The target is a bacterial heavy-metal-associated domain-containing protein: MKELEIGVNGMNCGHCKMAVENELKDLSGVSNAEVSLEEKKVTVSLEDESLSVDKLYEAIEEAGFEPVK

The starting binder is an antibody Fv: VH: QVQLQESGPGLVKPSETLSLTCTVSGGSISRGRWSWIRQPPGKGLEWIGYIPYSGSTNYNPSLKSRVTISVDTAKNQFSLNLNSVTAADTAVYYCARLIRALARLFGEDPGEPVWGQGTPVTVSS VL: DIVMTQSPLSLPVTPGEPASMSCRSSQSLESFDGFYYLDWYLQKPGQSPQLLIYLNSYRDSGVSDRFSGSGSGTNFTLKISRVEAEDVGVYYCMQDRKYPITFGPGTKVDIK

Computed backbone of the complex, before any changes:
Amino acid sequence: MKELEIGVNGMNCGHCKMAVENELKDLSGVSNAEVSLEEKKVTVSLEDESLSVDKLYEAIEEAGFEPVK
Amino acid sequence: QVQLQESGPGLVKPSETLSLTCTVSGGSISRGRWSWIRQPPGKGLEWIGYIPYSGSTNYNPSLKSRVTISVDTAKNQFSLNLNSVTAADTAVYYCARLIRALARLFGEDPGEPVWGQGTPVTVSS
Amino acid sequence: DIVMTQSPLSLPVTPGEPASMSCRSSQSLESFDGFYYLDWYLQKPGQSPQLLIYLNSYRDSGVSDRFSGSGSGTNFTLKISRVEAEDVGVYYCMQDRKYPITFGPGTKVDIK
Repeated sequence: MKELEIGVNGMNCGHCKMAVENELKDLSGVSNAEVSLEEKKVTVSLEDESLSVDKLYEAIEEAGFEPVK
Repeated sequence: QVQLQESGPGLVKPSETLSLTCTVSGGSISRGRWSWIRQPPGKGLEWIGYIPYSGSTNYNPSLKSRVTISVDTAKNQFSLNLNSVTAADTAVYYCARLIRALARLFGEDPGEPVWGQGTPVTVSS
Repeated sequence: DIVMTQSPLSLPVTPGEPASMSCRSSQSLESFDGFYYLDWYLQKPGQSPQLLIYLNSYRDSGVSDRFSGSGSGTNFTLKISRVEAEDVGVYYCMQDRKYPITFGPGTKVDIK
């Protein structure tokens, strides 16, 4: 089980948090995702450590927000 | 304000590759869905695909085997290549920045949706 | 693919009167968040499309409050409370619930 922290710009409320978390959790190989609006980041728990970080960025953008690389 | 302008040849021969460029001004290619949409003469709109800020392109399955969308950050441009064209590919081609609607409503500084003016392309011998 | 249909395809209108048009999707446009991912665009003659309404009922910046969107599930309506000459053009609904993004065939609004 590996955790990654990714900065996320543009989140402003609980709707934004849920959208990012939902997109990440829908990815195969992600066991959990938890947004901190205060810290402007998401903590992603990976059960498949071979999952590309680019897929995580895509999920954040799919929710409508900007990943910080 | 971000502005988009399509450029490229207006006439392409059948079986050749259609190549278009969208030049972005008034801002950088960043957050958003940097998209291509086309409209055949007298017809409705068809989404071709988009390139996201930091991920893989997403293409309409009906065109996926023939289409490539790419970005050149140094020139602040994104491009469309459509291979093996036929008369059915005759259309006005638009580039656009589309914004995910939830982010438009709730996000902080989500960017503005904007379309280019469109560029007509005819596929003819 | 989610198929979008619109009716009527042609809508003659009289300035000062209300107008209404419909959009239907082949699948629900509701997402996990309870919003309907249905947008309305207007393409005026000779122009590129412009966004009017997003998430079914939210007007984009600068759009007149004469325009309102409503509906749910698979059935959506755009209303113009008082038609003006500048409202002439083709109105497209668009869904962004599932890829590929798809548009309806358009409702062409013209002055009678």

The site spans two helical stretches of the target, around H15 to N22 and E58 to A63, and the loops carrying G10 and G64 to E66. Heavy-chain CDR-H2 faces the acidic target residues E58, E61 and E62, CDR-H3 reaches toward G10, H15 and G64, and light-chain CDR-L1 lies along the H15 helix. Numbering is sequential along each chain. All structures here are models, and whether a substitution helps, harms or preserves binding is assessed by computation, not experiment. Each design is built on, and compared with, the best so far, called the template.

The first design makes heavy-chain F106→L, and predicted affinity decreases sharply. In CDR-H3, the phenylalanine rests against target C13 and H15. With leucine the complex cannot be modelled reliably, so we can only suspect that a flat ring suits the histidine better than a branched side chain does.

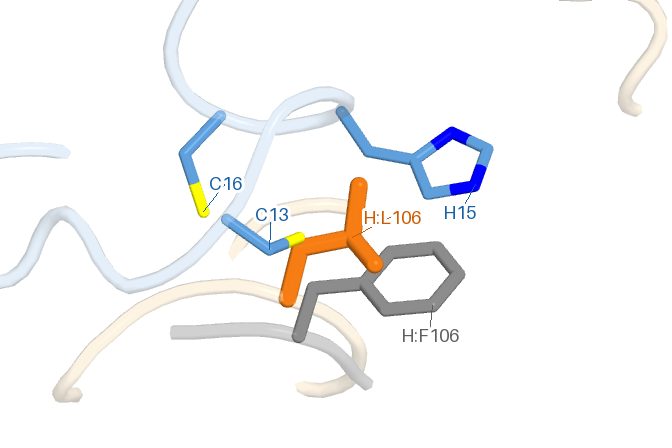
Heavy-chain F106→L overlaid on the earlier pose near target C13, H15 and C16, with the old side chain gray, the new one orange and target residues blue. Only one of the repeated predictions is pictured each time, with dashes for its possible hydrogen bonds; some don't hold up in repeat predictions, and the text doesn't count them.

Heavy-chain P52→Y, in CDR-H2, is predicted to strengthen binding. Proline only grazes target E61, whereas tyrosine lies against E61 and E62 and hydrogen-bonds to E62. A ring can cover the aliphatic stems of glutamates while its hydroxyl meets a carboxylate, which apparently outweighs a lost backbone hydrogen bond from heavy-chain S54 to target E61. This design becomes the template.

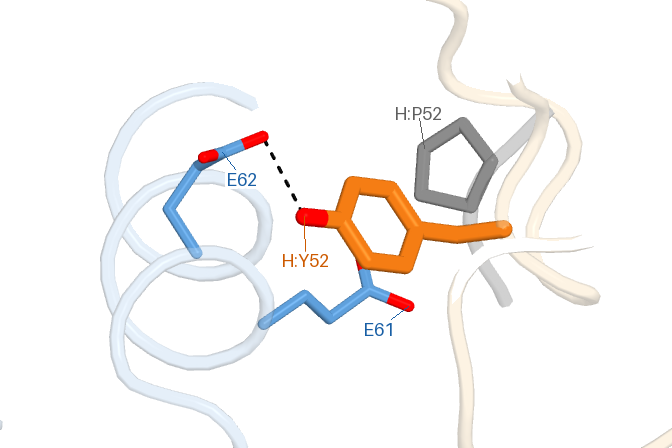
Heavy-chain P52→Y beside target E61 and E62.

With heavy-chain R31→K in CDR-H1, the predicted effect is negative. Arginine hydrogen-bonds to the target backbone at G64 and leans on E66; lysine keeps only a faint contact with E66. The charge is the same, so the reach and shape of the guanidinium probably matter. Arginine stays.

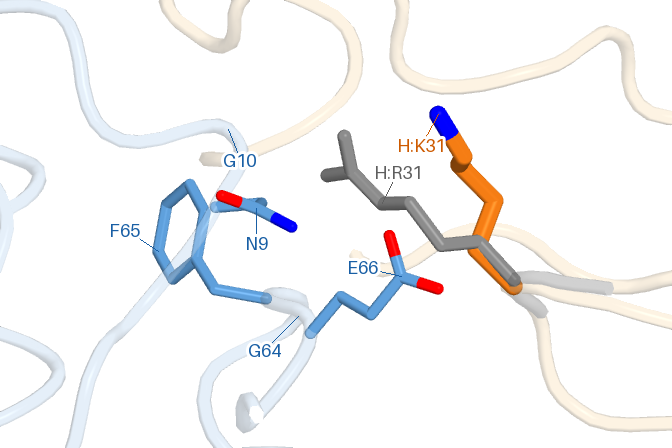
Heavy-chain R31→K near target G64, F65 and E66.

Heavy-chain Y53→H is predicted to boost binding. This CDR-H2 tyrosine hardly meets target E61, but the smaller imidazole finds a hydrogen bond to target E66. Neighbouring heavy-chain Y52 also gains one to the backbone of target E61, so part of the benefit may be a better-seated loop. The template now carries Y52 and H53.

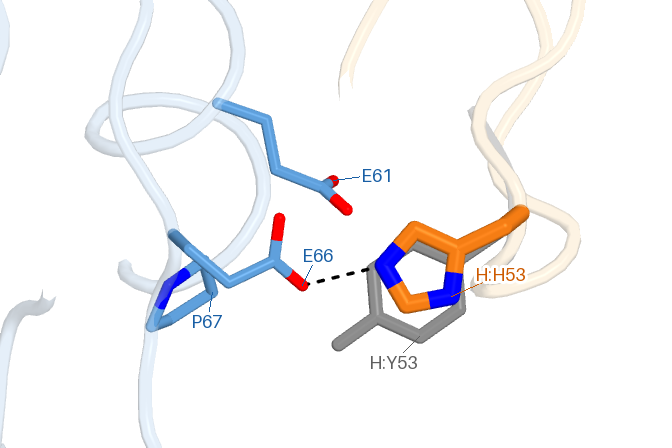
Heavy-chain Y53→H with target E61, E66 and P67.

Reverting heavy-chain Y52→P is predicted to be very damaging. Proline touches target E61 but supplies none of the tyrosine's hydrogen bonds. Target E62 also loses its salt bridge with heavy-chain R33 and its hydrogen bond with heavy-chain N58, though light-chain Y99 moves in. The tyrosine seems to organize a network around that glutamate.

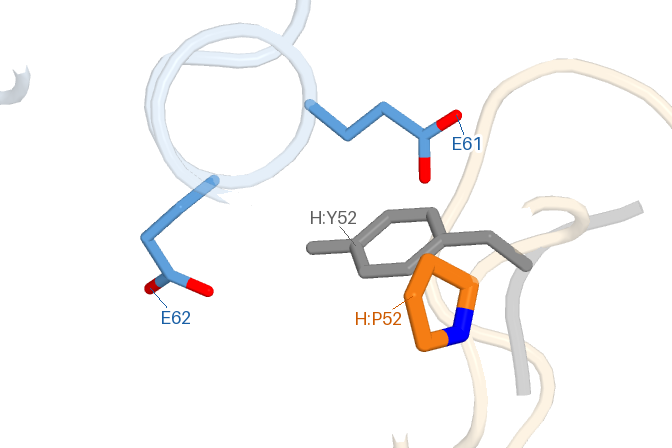
Heavy-chain Y52→P beside target E61 and E62.

The next design pairs heavy-chain Y52→F with S54→K, and predicted affinity is essentially unchanged. Phenylalanine keeps the packing against target E61 and E62 without the hydrogen bonds. Lysine trades the serine's hydrogen bond to target E61 for contact with E61 and P67 and a salt bridge to E66. Either the ring does most of the work at position 52 or the lysine compensates for the missing hydroxyl; the pair cannot tell us which. Neither is kept.

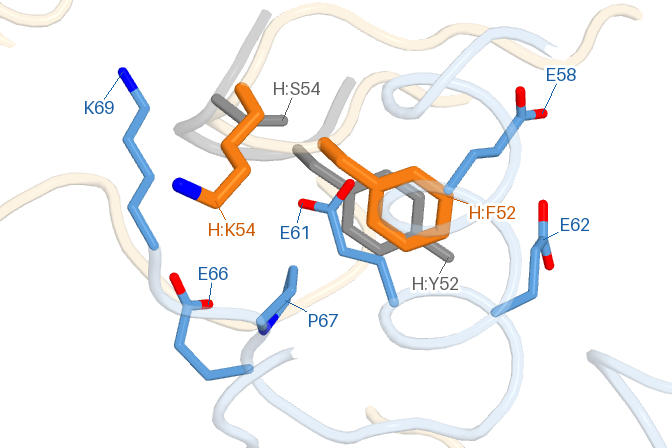
Heavy-chain Y52→F and S54→K among target E61, E62, E66 and P67.

Heavy-chain E108→S, in CDR-H3, is predicted to diminish binding. Glutamate sits against target G10 and pairs with it backbone to backbone; serine pairs with G64 instead and touches F65. The Fv settles differently, and heavy-chain Y50 and Y52 lose hydrogen bonds to target E62 and the E61 backbone, respectively. A new salt bridge from heavy-chain R31 to target E66 apparently does not repay this.

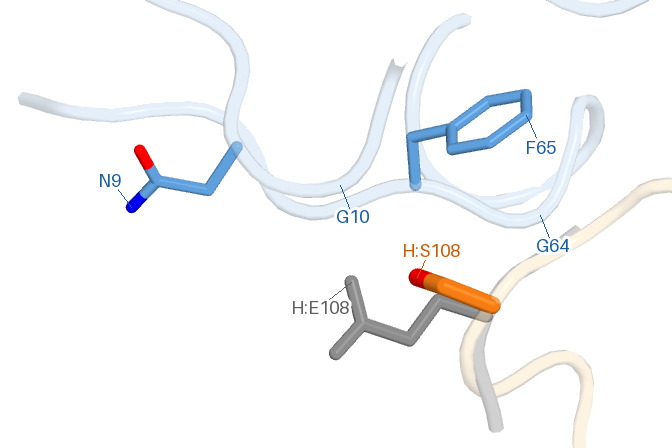
Heavy-chain E108→S near target G10, G64 and F65, with the old binder overlaid on the new pose.

For heavy-chain Y52→H, predicted affinity decreases steeply. Histidine hydrogen-bonds to target E61 and contacts E58 but leaves E62. As the binder repositions, heavy-chain R33 forms a salt bridge with target E58, and heavy-chain Y50 loses its hydrogen bond to E62. A small polar ring seems unable to span the surface that tyrosine covers.

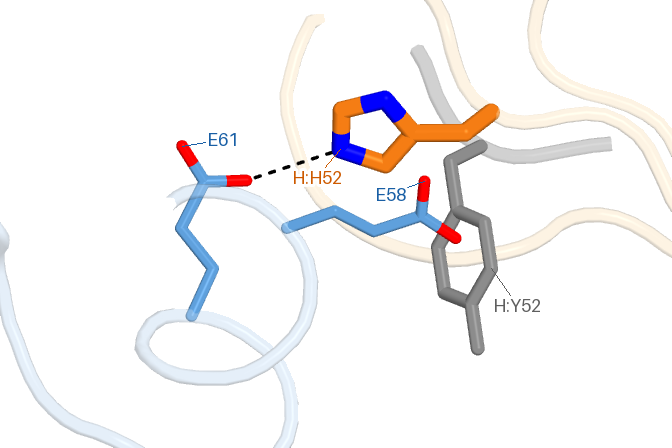
Heavy-chain Y52→H near target E58 and E61, with the old binder overlaid on the new pose.

Heavy-chain Y52→L is predicted to weaken binding greatly. Like proline, leucine contacts only target E61, and heavy-chain R33 and N58 again release target E62 as light-chain Y99 takes it up. Hydrophobic bulk alone appears insufficient here.

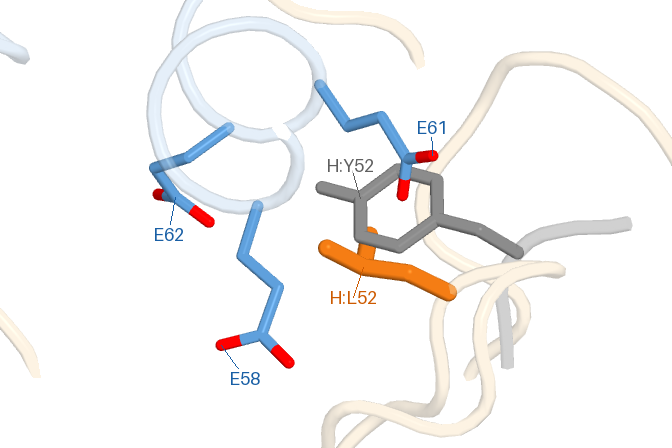
Heavy-chain Y52→L with target E58, E61 and E62.

Combining heavy-chain Y50→F with light-chain F32→L has a negative predicted effect. Without its hydroxyl, the CDR-H2 residue cannot hydrogen-bond to target E62, and the heavy-chain R33 salt bridge to that glutamate goes too. In CDR-L1, leucine only brushes target N22, where phenylalanine sits snugly. Both substitutions give up contact, so the cost cannot be assigned to either.

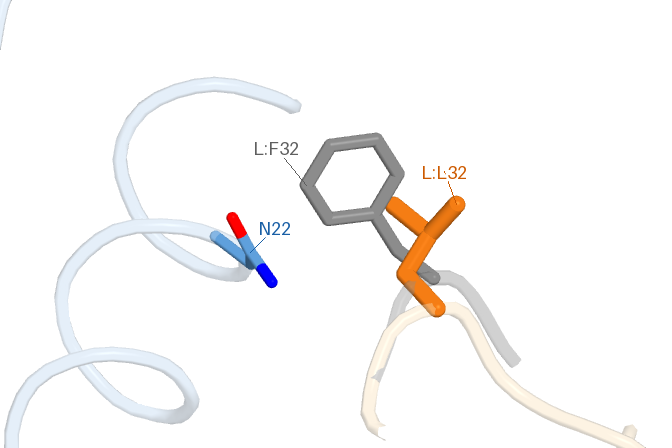
Light-chain F32→L beside target N22.

When heavy-chain Y50→F comes with Y52→I, predicted affinity decreases by a wide margin. Neither new side chain holds target E62: phenylalanine makes no lasting contact, and isoleucine lies against E58. The binder moves and finds other hydrogen bonds, but loses the salt bridge from heavy-chain R33 to target E62 and the bond from heavy-chain H53 to target E66. This fits the other aliphatic replacements at position 52, although Y50→F may contribute.

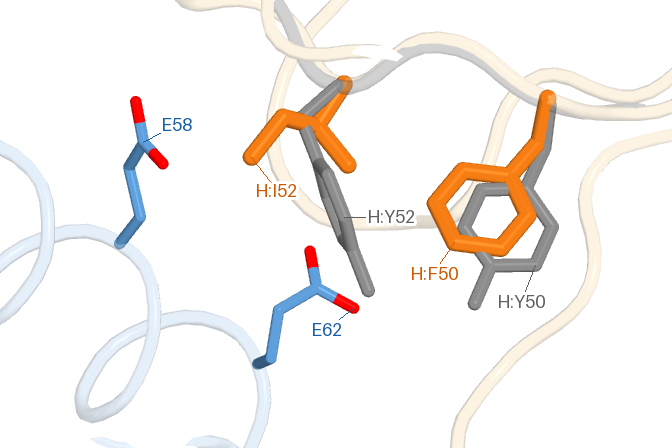
Heavy-chain Y50→F and Y52→I near target E58 and E62, with the old binder overlaid on the new pose.

Heavy-chain L102→H, in CDR-H3, is predicted to be damaging. Leucine bridges target H15 and F65, while histidine contacts A19 instead. The docking changes, costing heavy-chain Y50 and Y52 hydrogen bonds on the acidic helix. This patch probably prefers a nonpolar side chain.

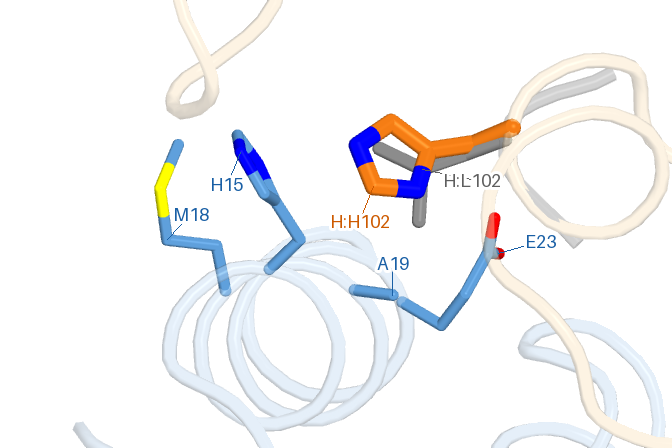
Heavy-chain L102→H near target H15, M18 and A19, with the old binder overlaid on the new pose.

Heavy-chain Y52→L together with H53→Y is predicted to diminish binding. Leucine again reaches only target E61, the bonds from heavy-chain R33 and N58 to target E62 are lost, and the restored tyrosine gives up the hydrogen bond to target E66. The drop is milder than with Y52→L alone, which the contacts do not explain. The advantage of histidine at 53 may depend on its neighbour.

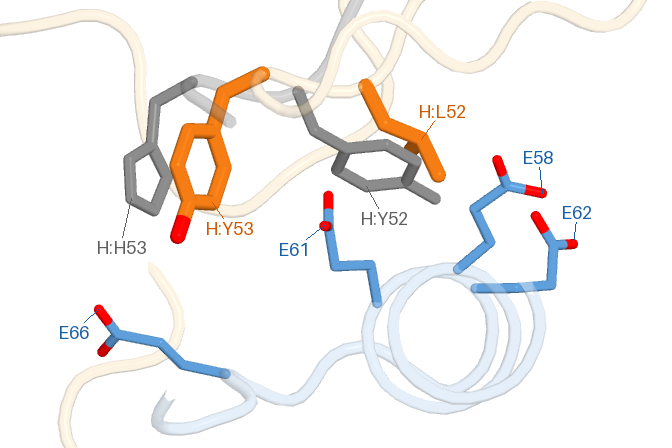
Heavy-chain Y52→L and H53→Y with target E58, E61, E62 and E66.

With heavy-chain E108→K and light-chain S31→F, predicted affinity increases. In CDR-L1, serine has no stable contact, whereas phenylalanine lies against target N22 and E23. Lysine stays against target G10 but switches its backbone pairing to G64, and its charge should suit this acidic protein. The Fv reseats, with heavy-chain R31 now bonding to the target backbone at F65 and heavy-chain Y50 leaving target E62. Serine at 108 makes the same backbone switch yet fares worse than glutamate, so that bond alone is an unlikely explanation. Their separate contributions are unknown, and both substitutions enter the template.

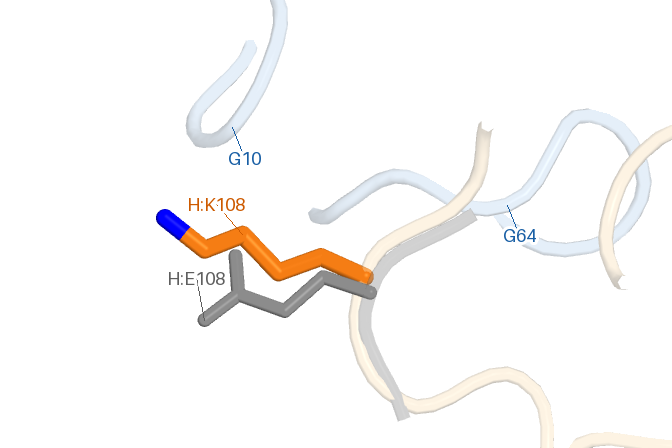
Heavy-chain E108→K near target G10 and G64, with the old binder overlaid on the new pose.

Heavy-chain A103→R with light-chain F32→S is predicted to weaken binding severely. In CDR-H3, arginine turns the alanine's glancing contacts into packing against target E62 and G64 and a salt bridge to E62. Serine hydrogen-bonds to target N22 but abandons the phenylalanine's broad contact with H15, M18 and A19, and light-chain F35 also leaves target H15. Loss of this aromatic cover is a plausible cause, though arginine may also crowd heavy-chain R33, which loses its packing against target E62.

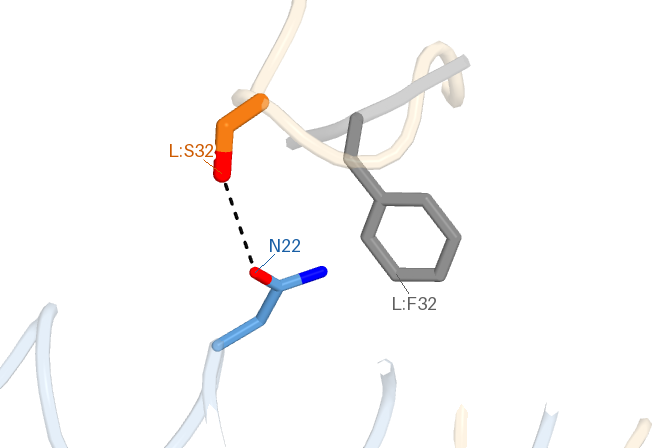
Light-chain F32→S beside target N22, with the old binder overlaid on the new pose.

The best design carries heavy-chain P52→Y, Y53→H and E108→K with light-chain S31→F. It has a confidently modelled interface and is predicted to bind far better than the starting Fv: VH: QVQLQESGPGLVKPSETLSLTCTVSGGSISRGRWSWIRQPPGKGLEWIGYIYHSGSTNYNPSLKSRVTISVDTAKNQFSLNLNSVTAADTAVYYCARLIRALARLFGKDPGEPVWGQGTPVTVSS VL: DIVMTQSPLSLPVTPGEPASMSCRSSQSLEFFDGFYYLDWYLQKPGQSPQLLIYLNSYRDSGVSDRFSGSGSGTNFTLKISRVEAEDVGVYYCMQDRKYPITFGPGTKVDIK

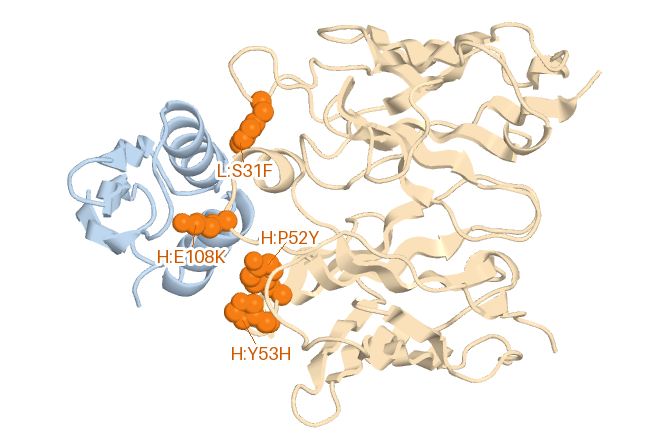
The final complex, with the target pale blue, the binder pale orange and the side chains that differ from the start as orange spheres.

The predictions favor a binder that covers the target's acidic helix with large rings and hydrogen-bond donors. Heavy-chain Y52 is the clearest case, spanning target E58, E61 and E62 in the final model. Around it, heavy-chain R33 forms a salt bridge with target E62, while heavy-chain Y50 and H53 now bond to target E58 and E61, respectively. Heavy-chain position 31 prefers arginine, which reaches the target backbone.

Along the target helix from H15 to E23, the models favor nonpolar and aromatic side chains: heavy-chain L102 and F106 and light-chain F32 and F35. Light-chain F31 and heavy-chain K108 are supported only as a pair. The substitutions to avoid are proline, histidine or aliphatic residues at heavy-chain 52, and lysine at 31, histidine at 102, leucine at 106 or serine at 108 of that chain. Removing the heavy-chain Y50 hydroxyl or the light-chain F32 ring also looks risky, though neither is tested alone. Even on this acidic surface, a new salt bridge does not reliably raise predicted affinity when existing packing and hydrogen bonds are lost with it.